Substitutions in an antibody Fv against a papain fold toxin domain

A tyrosine in a target loop, contacted by two VH loops of the starting antibody, marked the site studied here. The target was a papain fold toxin domain-containing protein from Cyanophyceae, possibly a single domain of it. All structures and binding outcomes were computed, with no affinity measurements behind them.

Target: MILHIQISTNSQDPIYGRICDDSIGELIATTGHHEGVIIEINDGELVFDNIHHQGITRLNWIQNLYSPILDAGLEFQITETYF

Starting Fv: VH: QVQLQESGPGLVKPSETLSLTCTVSGGSVSDSGHAWGWIRQPPGKGLEWIGSILNETNTGYNPSLKSRVTISVDTSKNQFSLKMNSMTAADTAVYYCARHDAYDDYYSGRTSSSYFAYWGQGTLVTVSS VL: QSALTQPPSVSGAPGQRVAISCTGSSAIFGYGNYVHWYQQLPRTAPKLLIYGTSKRASGVPDRFSGSQSGTSASLVITGLQPEDEADYFCQSRDRILRAAVFGTGTKVTVL

Here is the predicted structure of the unmutated complex.
Amino acid sequence: MILHIQISTNSQDPIYGRICDDSIGELIATTGHHEGVIIEINDGELVFDNIHHQGITRLNWIQNLYSPILDAGLEFQITETYF
Amino acid sequence: QVQLQESGPGLVKPSETLSLTCTVSGGSVSDSGHAWGWIRQPPGKGLEWIGSILNETNTGYNPSLKSRVTISVDTSKNQFSLKMNSMTAADTAVYYCARHDAYDDYYSGRTSSSYFAYWGQGTLVTVSS
Amino acid sequence: QSALTQPPSVSGAPGQRVAISCTGSSAIFGYGNYVHWYQQLPRTAPKLLIYGTSKRASGVPDRFSGSQSGTSASLVITGLQPEDEADYFCQSRDRILRAAVFGTGTKVTVL
Repeated sequence: MILHIQISTNSQDPIYGRICDDSIGELIATTGHHEGVIIEINDGELVFDNIHHQGITRLNWIQNLYSPILDAGLEFQITETYF
Repeated sequence: QVQLQESGPGLVKPSETLSLTCTVSGGSVSDSGHAWGWIRQPPGKGLEWIGSILNETNTGYNPSLKSRVTISVDTSKNQFSLKMNSMTAADTAVYYCARHDAYDDYYSGRTSSSYFAYWGQGTLVTVSS
Repeated sequence: QSALTQPPSVSGAPGQRVAISCTGSSAIFGYGNYVHWYQQLPRTAPKLLIYGTSKRASGVPDRFSGSQSGTSASLVITGLQPEDEADYFCQSRDRILRAAVFGTGTKVTVL
């Protein structure tokens, strides 16, 4: 099973729309939007995006992502859809 | 210059619902560049974050309070509000509203950080039987 | 309970240096979370003092400085003045609880 996963800050503000990947310490989005592909494997799921070509667990993928909305105690909006 | 002012009852009976409103002047609650928060401080004690709102679809709550807290925004009145159900004596505190600001930290590799930049004066809410 | 621990009090004579620690778990200090500091004068609301670990808010004197290392952050006041007598709170976020977290607070006394 293959899913499209999308993460949103619900803001395109120049600062609140920023998303950083802490695993590489770099800005990866400025529009408040980032996305990947979830592929189900034997006993779990892997997320693939333009940073994690060999896959990463959903938990670690979400935990690596930062936006200033998180400092306010807000959360990413997460949307998953089938291909 | 932005200013925030809390309003609401100073006395609430146990088990009832607290309803507070923060009125914003010198700025707009609909400005996408800011988030808005509620923080409380029991007398003589520390600060506790209650929750924050960016817009109607993006809110966050302290996990210890989440089951009984709702934060909302009224753009027509330039206000945001706190409702807290099932009040007890432990909820007696000064309640603050605050604007949450962010900055661009392009020098560090992490792109931004955010903090509670402006605070209202606070309103004491006493829960008394 | 707060996940950010500060000493309950520190004191110094006018002109001296005091330091306030703010310590927490890797859920707060791991992966480059910033720490902010607030000053609260008696019977007033908190006021932003330091943001982004080390940047002074507008109007804050140079004698206030902040830093961070490992699982600890520090606020330093040099040239201590009588008007610096206040409560000081650090603040960050907890990555696991997904919450904003304030420190336990430190009362600074000017002798």

Numbering is sequential along each chain. Antibody residues are marked VH or VL, and unmarked residues belong to the target. Each round modified the best design so far, and only predicted improvements were carried forward.

Round 1. With VH N55L, D101V and R110I and VL R98Q, predicted binding went down. VH N55 had hydrogen-bonded to the N10 backbone, while VH R110 and VL R98 had formed salt bridges with D22 and E75. The replacements could not make these bonds, a plausible cause, but the variant gave no reliable pose and no single substitution could be blamed.

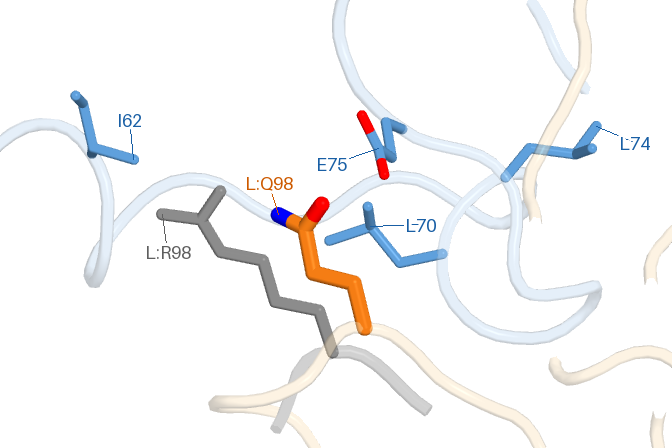
VL R98Q near target L70, L74 and E75, with the old side chain gray, the new one orange and target residues blue. Each close-up shows one of several predicted models, with close polar atoms joined by dashes; a bond that most other predictions lack is treated as absent in the text.

Round 2. The VH I53F change seemed to do nothing to predicted binding. Both side chains in this CDR-H2 position only grazed L74, so the larger ring apparently found little extra surface to cover.

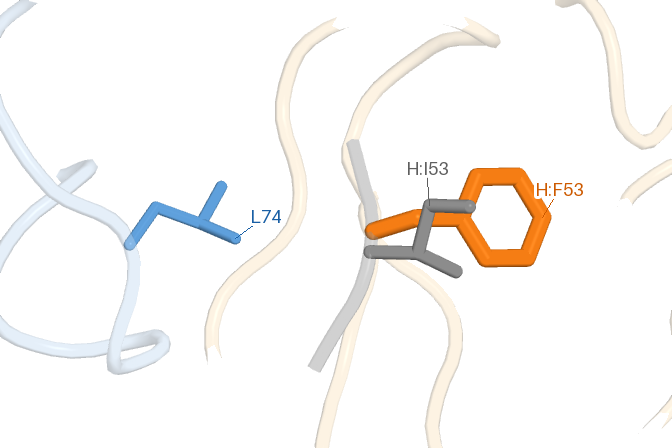
VH I53F beside target L74.

Round 3. Modelled binding strength for the VH L54V variant was far lower than for the best design so far. The CDR-H2 leucine had rested against Y16, and the valine variant could not be placed with confidence. A shorter side chain, branched close to the backbone, may have failed to reach the ring or altered the loop.

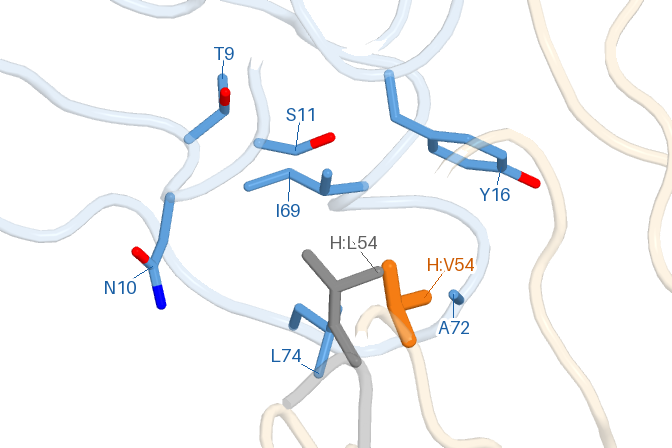
VH L54V with target N10, Y16 and L74.

Round 4. Judged against the best design so far, VH S52P, N55S and T57S with VL R93G conferred essentially no change in predicted binding. VH S55 preserved the hydrogen bond to the N10 backbone, but VH P52 lost the one to A72, VH S57 lost the one to N10, and VL G93 gave up the D71 salt bridge. New contacts, including VH S32 with S11 and VL R95 with Y66, may have compensated.

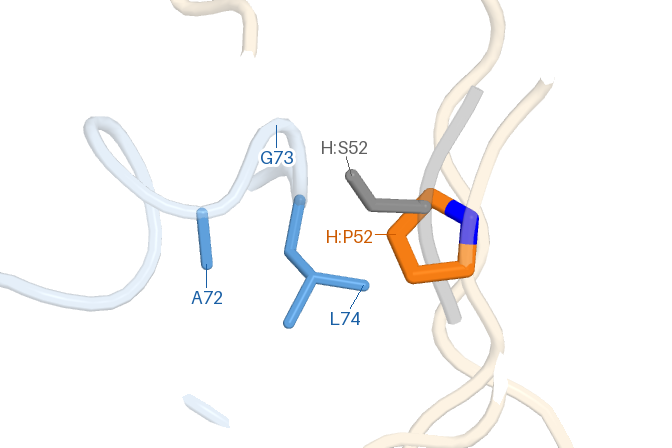
VH S52P beside target A72, G73 and L74.

Round 5. Once VH S32K, G33Y and I53L and VL R93K were in the sequence, expected affinity was much lower. The two small CDR-H1 residues had lain at the edge of D13 and Y16, and VL R93 had contacted Y66, L70 and D71. Crowding by the larger CDR-H1 side chains was conceivable, but without a dependable pose the cause remained open.

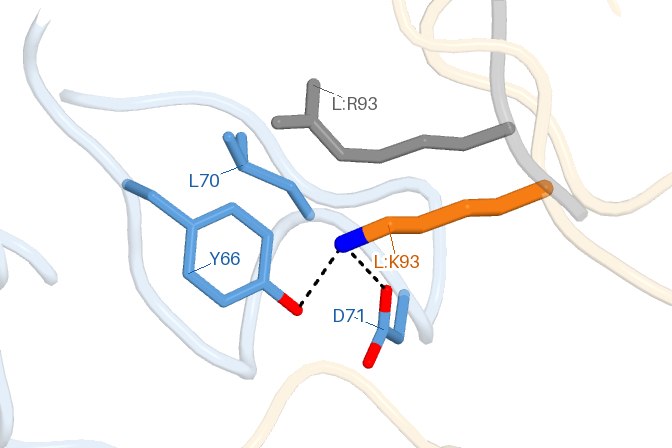
VL R93K near target Y66, L70 and D71.

Round 6. For predicted binding, VL A100V was beneficial, and it was carried forward. The CDR-L3 alanine had only skimmed D71 and G73, whereas valine packed against A72. Its two extra methyl groups probably filled space beside this small hydrophobic residue. Nearby contacts also shifted, with VH S114 replacing VH H100 as a backbone-independent partner of Y16 through a new hydrogen bond, while VH H100 lost its backbone bond to that residue.

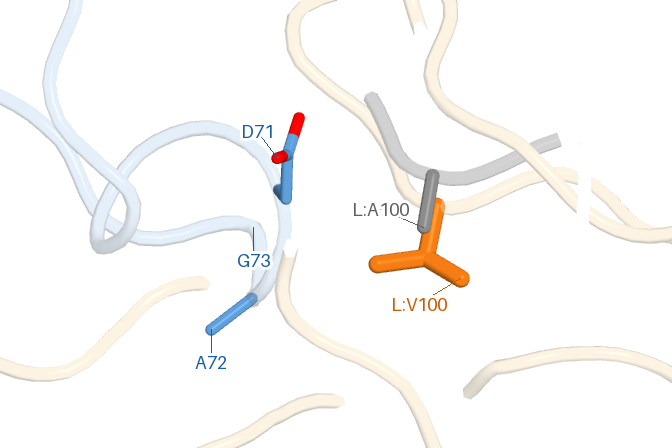
VL A100V beside target D71, A72 and G73.

Round 7. With VH G33V, computed binding went down. In the best design so far, this CDR-H1 glycine hydrogen-bonded through its backbone to D13; valine lost that bond and only brushed D13 and Y16. Branching next to the backbone may have disfavored the local loop conformation.

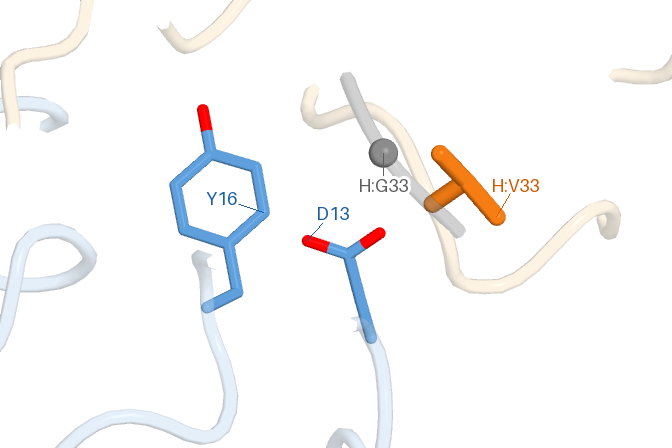
VH G33V near target D13 and Y16.

Round 8. The combined VH G33R, A35I, N58Y and S113R change seemed to help predicted binding, and all four were kept. VH I35 packed against Y16, A72 and L74, where alanine had made little contact. VH Y58 traded a hydrogen bond to the T9 backbone for bonds to the E75 and Q77 backbones, and lay against N10, L74 and Q77. The arginines made only marginal contact, replacing residues that had bonded to D13 and D71, and the VH R110 salt bridge to D22 disappeared. The added packing plausibly outweighed these losses, although no substitution was isolated.

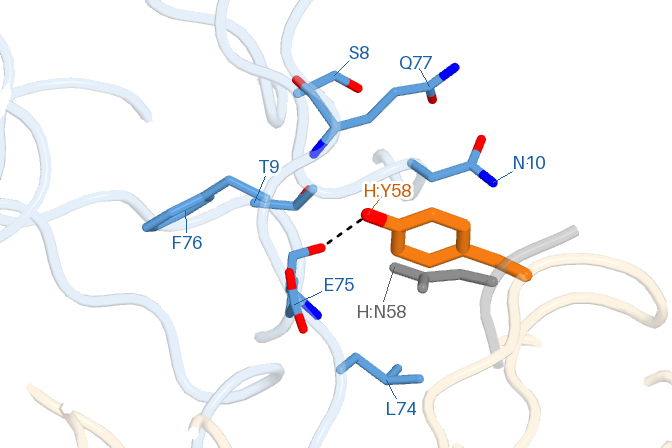
VH N58Y with target N10, L74, E75 and Q77.

Round 9. Predicted binding strength for the VH A102Y, G109P and F116L variant was higher than for the best design so far, which it replaced. In CDR-H3, VH Y102 kept the packing on I15 and Y16 and added packing and a hydrogen bond with D13, a dual role suited to a ring bearing a hydroxyl. VH P109 reached L27, which glycine had not, and may have stiffened the loop. VH position 116 stayed clear of the target, and VH R110 regained its D22 salt bridge. The individual contributions were not separated.

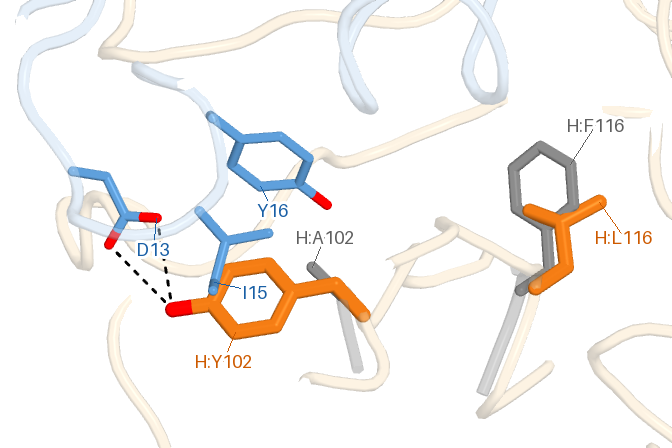
VH A102Y and F116L, with target D13, I15 and Y16.

Round 10. Judged against the best design so far, VH R33L, S52G and L54Y conferred greatly diminished binding in the model. VH position 33 remained peripheral, and VH G52 lost the hydrogen bond to the A72 backbone. VH Y54 added S11 and Y16 to the leucine's L74 contact, but hydrogen bonds from VH N55, Y58 and Y102 to N10, Q77 and D13 vanished. The larger ring may have displaced its neighbors.

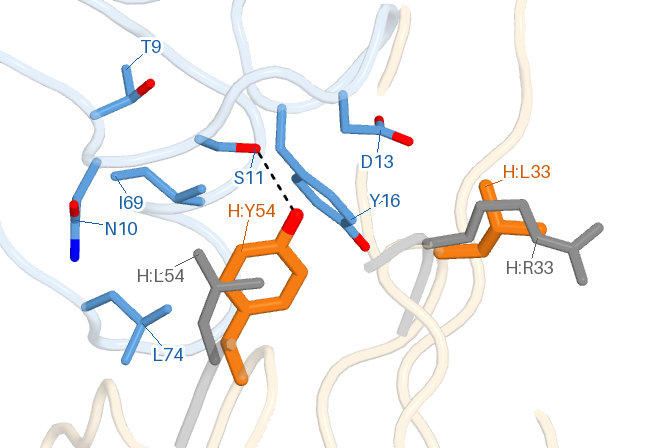
VH L54Y and R33L with target S11, D13, Y16 and L74.

Round 11. Once VH H100W was in the sequence, expected affinity was about the same. Tryptophan kept the histidine's packing on A72 and extended it to D71, but VH S114 exchanged its Y16 contacts for a bond to the P68 backbone. Gains and losses apparently cancelled.

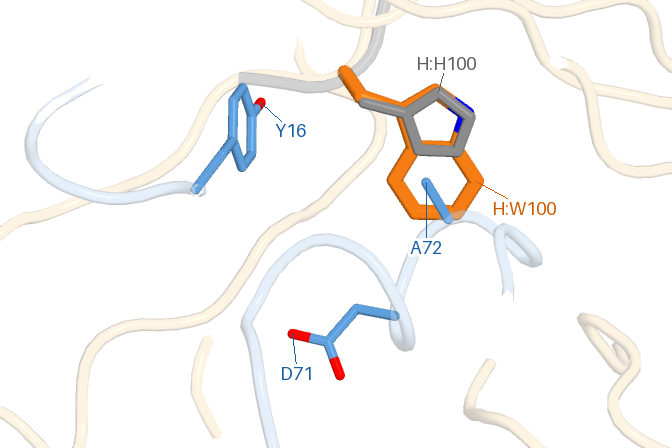
VH H100W near target Y16, D71 and A72.

Round 12. For predicted binding, VH I35L, Y58D and S112G with VL V100I were very harmful. VH L35 and VL I100 kept their predecessors' partners. VH D58 hydrogen-bonded to N10 but lost the bonds to E75 and Q77, and it brought a negative charge toward an acidic stretch. VH G112 lost bonds to R18 and Y66 while gaining one to D71. These two positions were the likelier causes, though neither was tested alone.

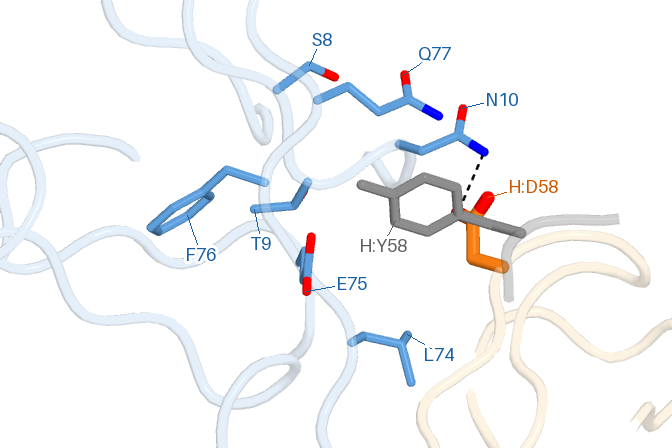
VH Y58D with target N10, L74, E75 and Q77.

Round 13. With VH L54Y, Y102N and R110K, modelled binding went down. VH Y54 again reached S11, and again the VH N55 bond to N10 and the VH Y58 bond to Q77 were lost, consistent with crowding in CDR-H2. VH N102 bonded to Y16 but no longer reached D13. VH K110 still lay against C20 and G25 but, despite its charge, formed no salt bridge with D22.

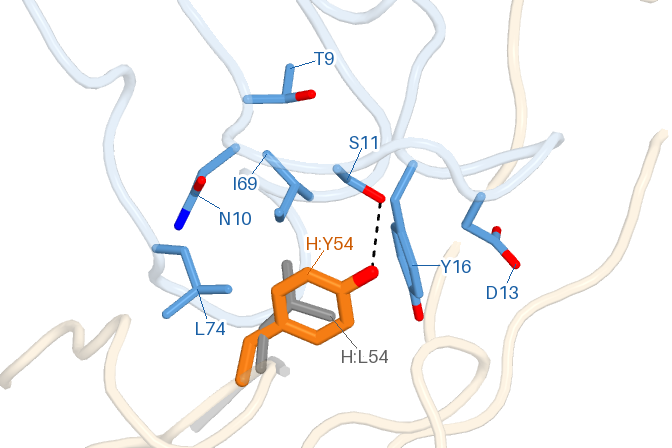
VH L54Y with target S11, Y16, I69 and L74.

Round 14. The VH H34Y change seemed to leave predicted binding where it was. Either ring at this CDR-H1 position made only glancing contact with Y16, leaving the interface as before.

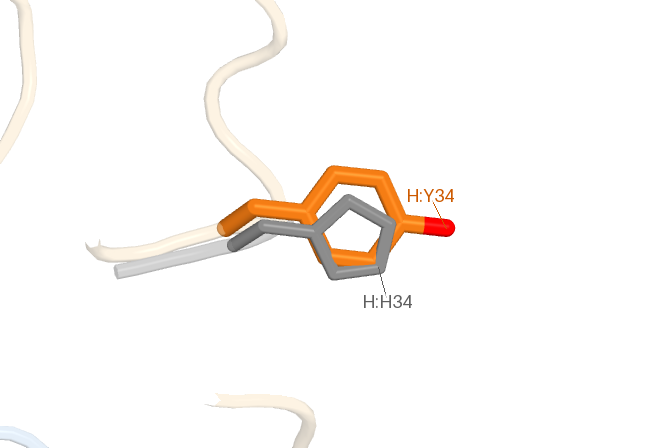
VH H34Y, with no target residue close enough to be drawn.

Round 15. Computed binding strength for the VH Y107D variant was about level with the best design so far. Neither residue at this CDR-H3 position contacted the target consistently, which probably explained why exchanging a ring for a charge mattered so little.

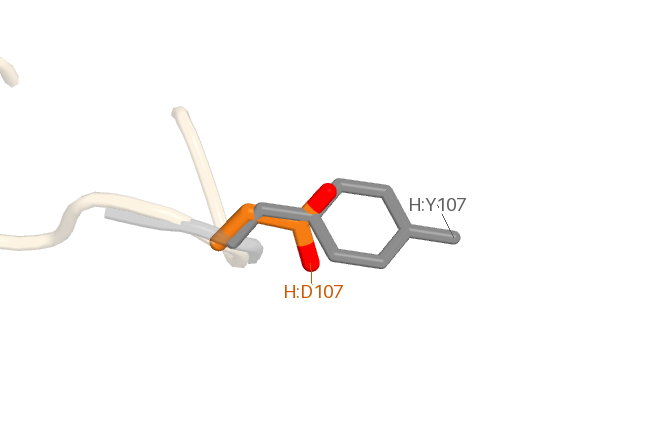
VH Y107D, with no target residue near enough to show.

Round 16. Judged against the best design so far, VH S108D conferred no appreciable change in predicted binding. Neither side chain held a target contact. Nearby VH R110 swapped its D22 salt bridge for packing on E26, suggesting that this bridge was not essential by itself.

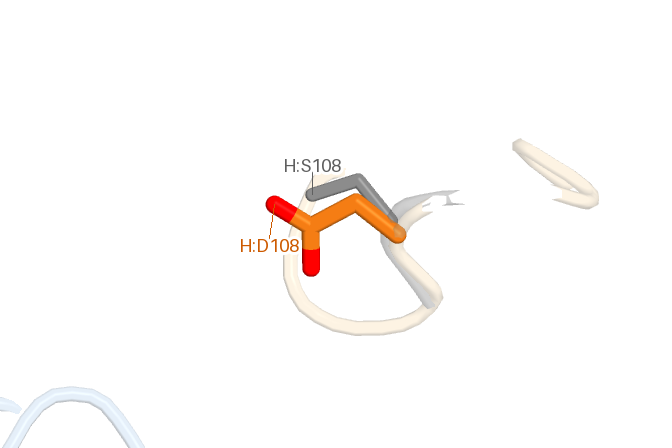
VH S108D, with no target residue in drawing range.

Round 17. Once VH R110H and S114I and VL R93L were in the sequence, expected affinity was lower. VH H110 retained only C20, losing G25 and the D22 salt bridge. VH I114 added packing on P68 and D71 but could not keep the serine's hydrogen bond to Y16. VL L93 lost Y66 and the D71 salt bridge. Each bridge had been lost before without a net penalty, so the accumulated polar losses may have been responsible.

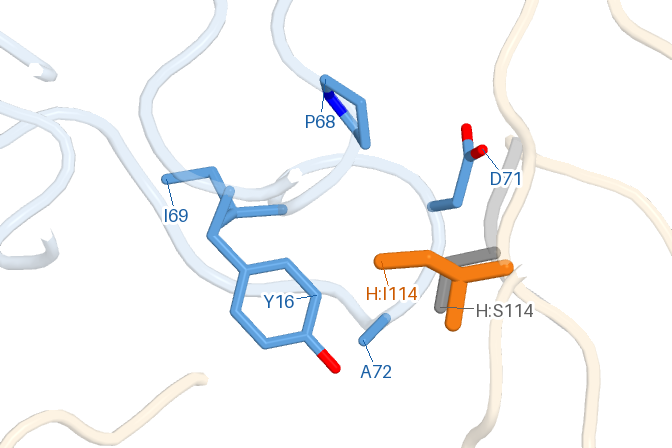
VH S114I with target Y16, P68 and D71.

The best design overall came from round 9 and carried VL A100V with VH G33R, A35I, N58Y, A102Y, G109P, S113R and F116L. Its predicted binding was far better than that of the starting Fv, and its interface was modelled with moderate confidence.

Final Fv: VH: QVQLQESGPGLVKPSETLSLTCTVSGGSVSDSRHIWGWIRQPPGKGLEWIGSILNETYTGYNPSLKSRVTISVDTSKNQFSLKMNSMTAADTAVYYCARHDYYDDYYSPRTSRSYLAYWGQGTLVTVSS VL: QSALTQPPSVSGAPGQRVAISCTGSSAIFGYGNYVHWYQQLPRTAPKLLIYGTSKRASGVPDRFSGSQSGTSASLVITGLQPEDEADYFCQSRDRILRAVVFGTGTKVTVL

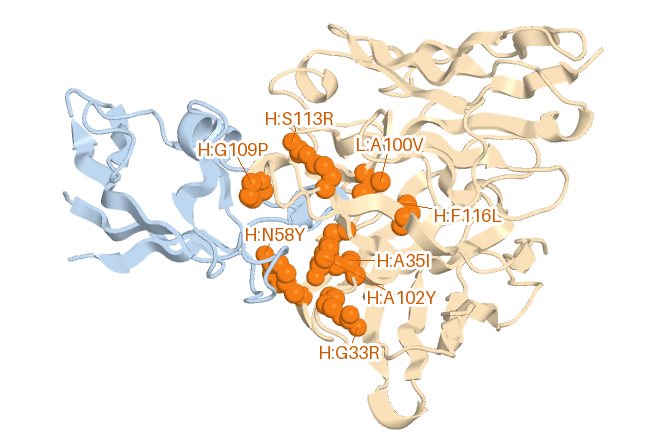
The final complex, with the target pale blue, the Fv pale orange and side chains that differ from the start as orange spheres.

The predictions favored hydrophobic side chains over Y16, A72 and L74: isoleucine at VH 35, leucine at VH 54 and valine at VL 100, the only gain isolated by a single substitution. Tyrosines at VH 58 and 102 combined packing with hydrogen bonds to the E75 and Q77 backbones and to D13, while proline at VH 109 covered L27. Small polar residues at VH 52, 55, 112 and 114 supplied further hydrogen bonds. Arginines at VH 110 and 113 and VL 93, 95 and 98 met the acidic D22, D71 and E75, and VH D104 paired with R18.

The predictions argued against valine at VH 33 or 54 and, less directly, against tyrosine at VH 54, aspartate at VH 58 and removing several polar contacts together. The single substitutions tried at VH 34, 53, 100, 107 and 108 offered no predicted advantage.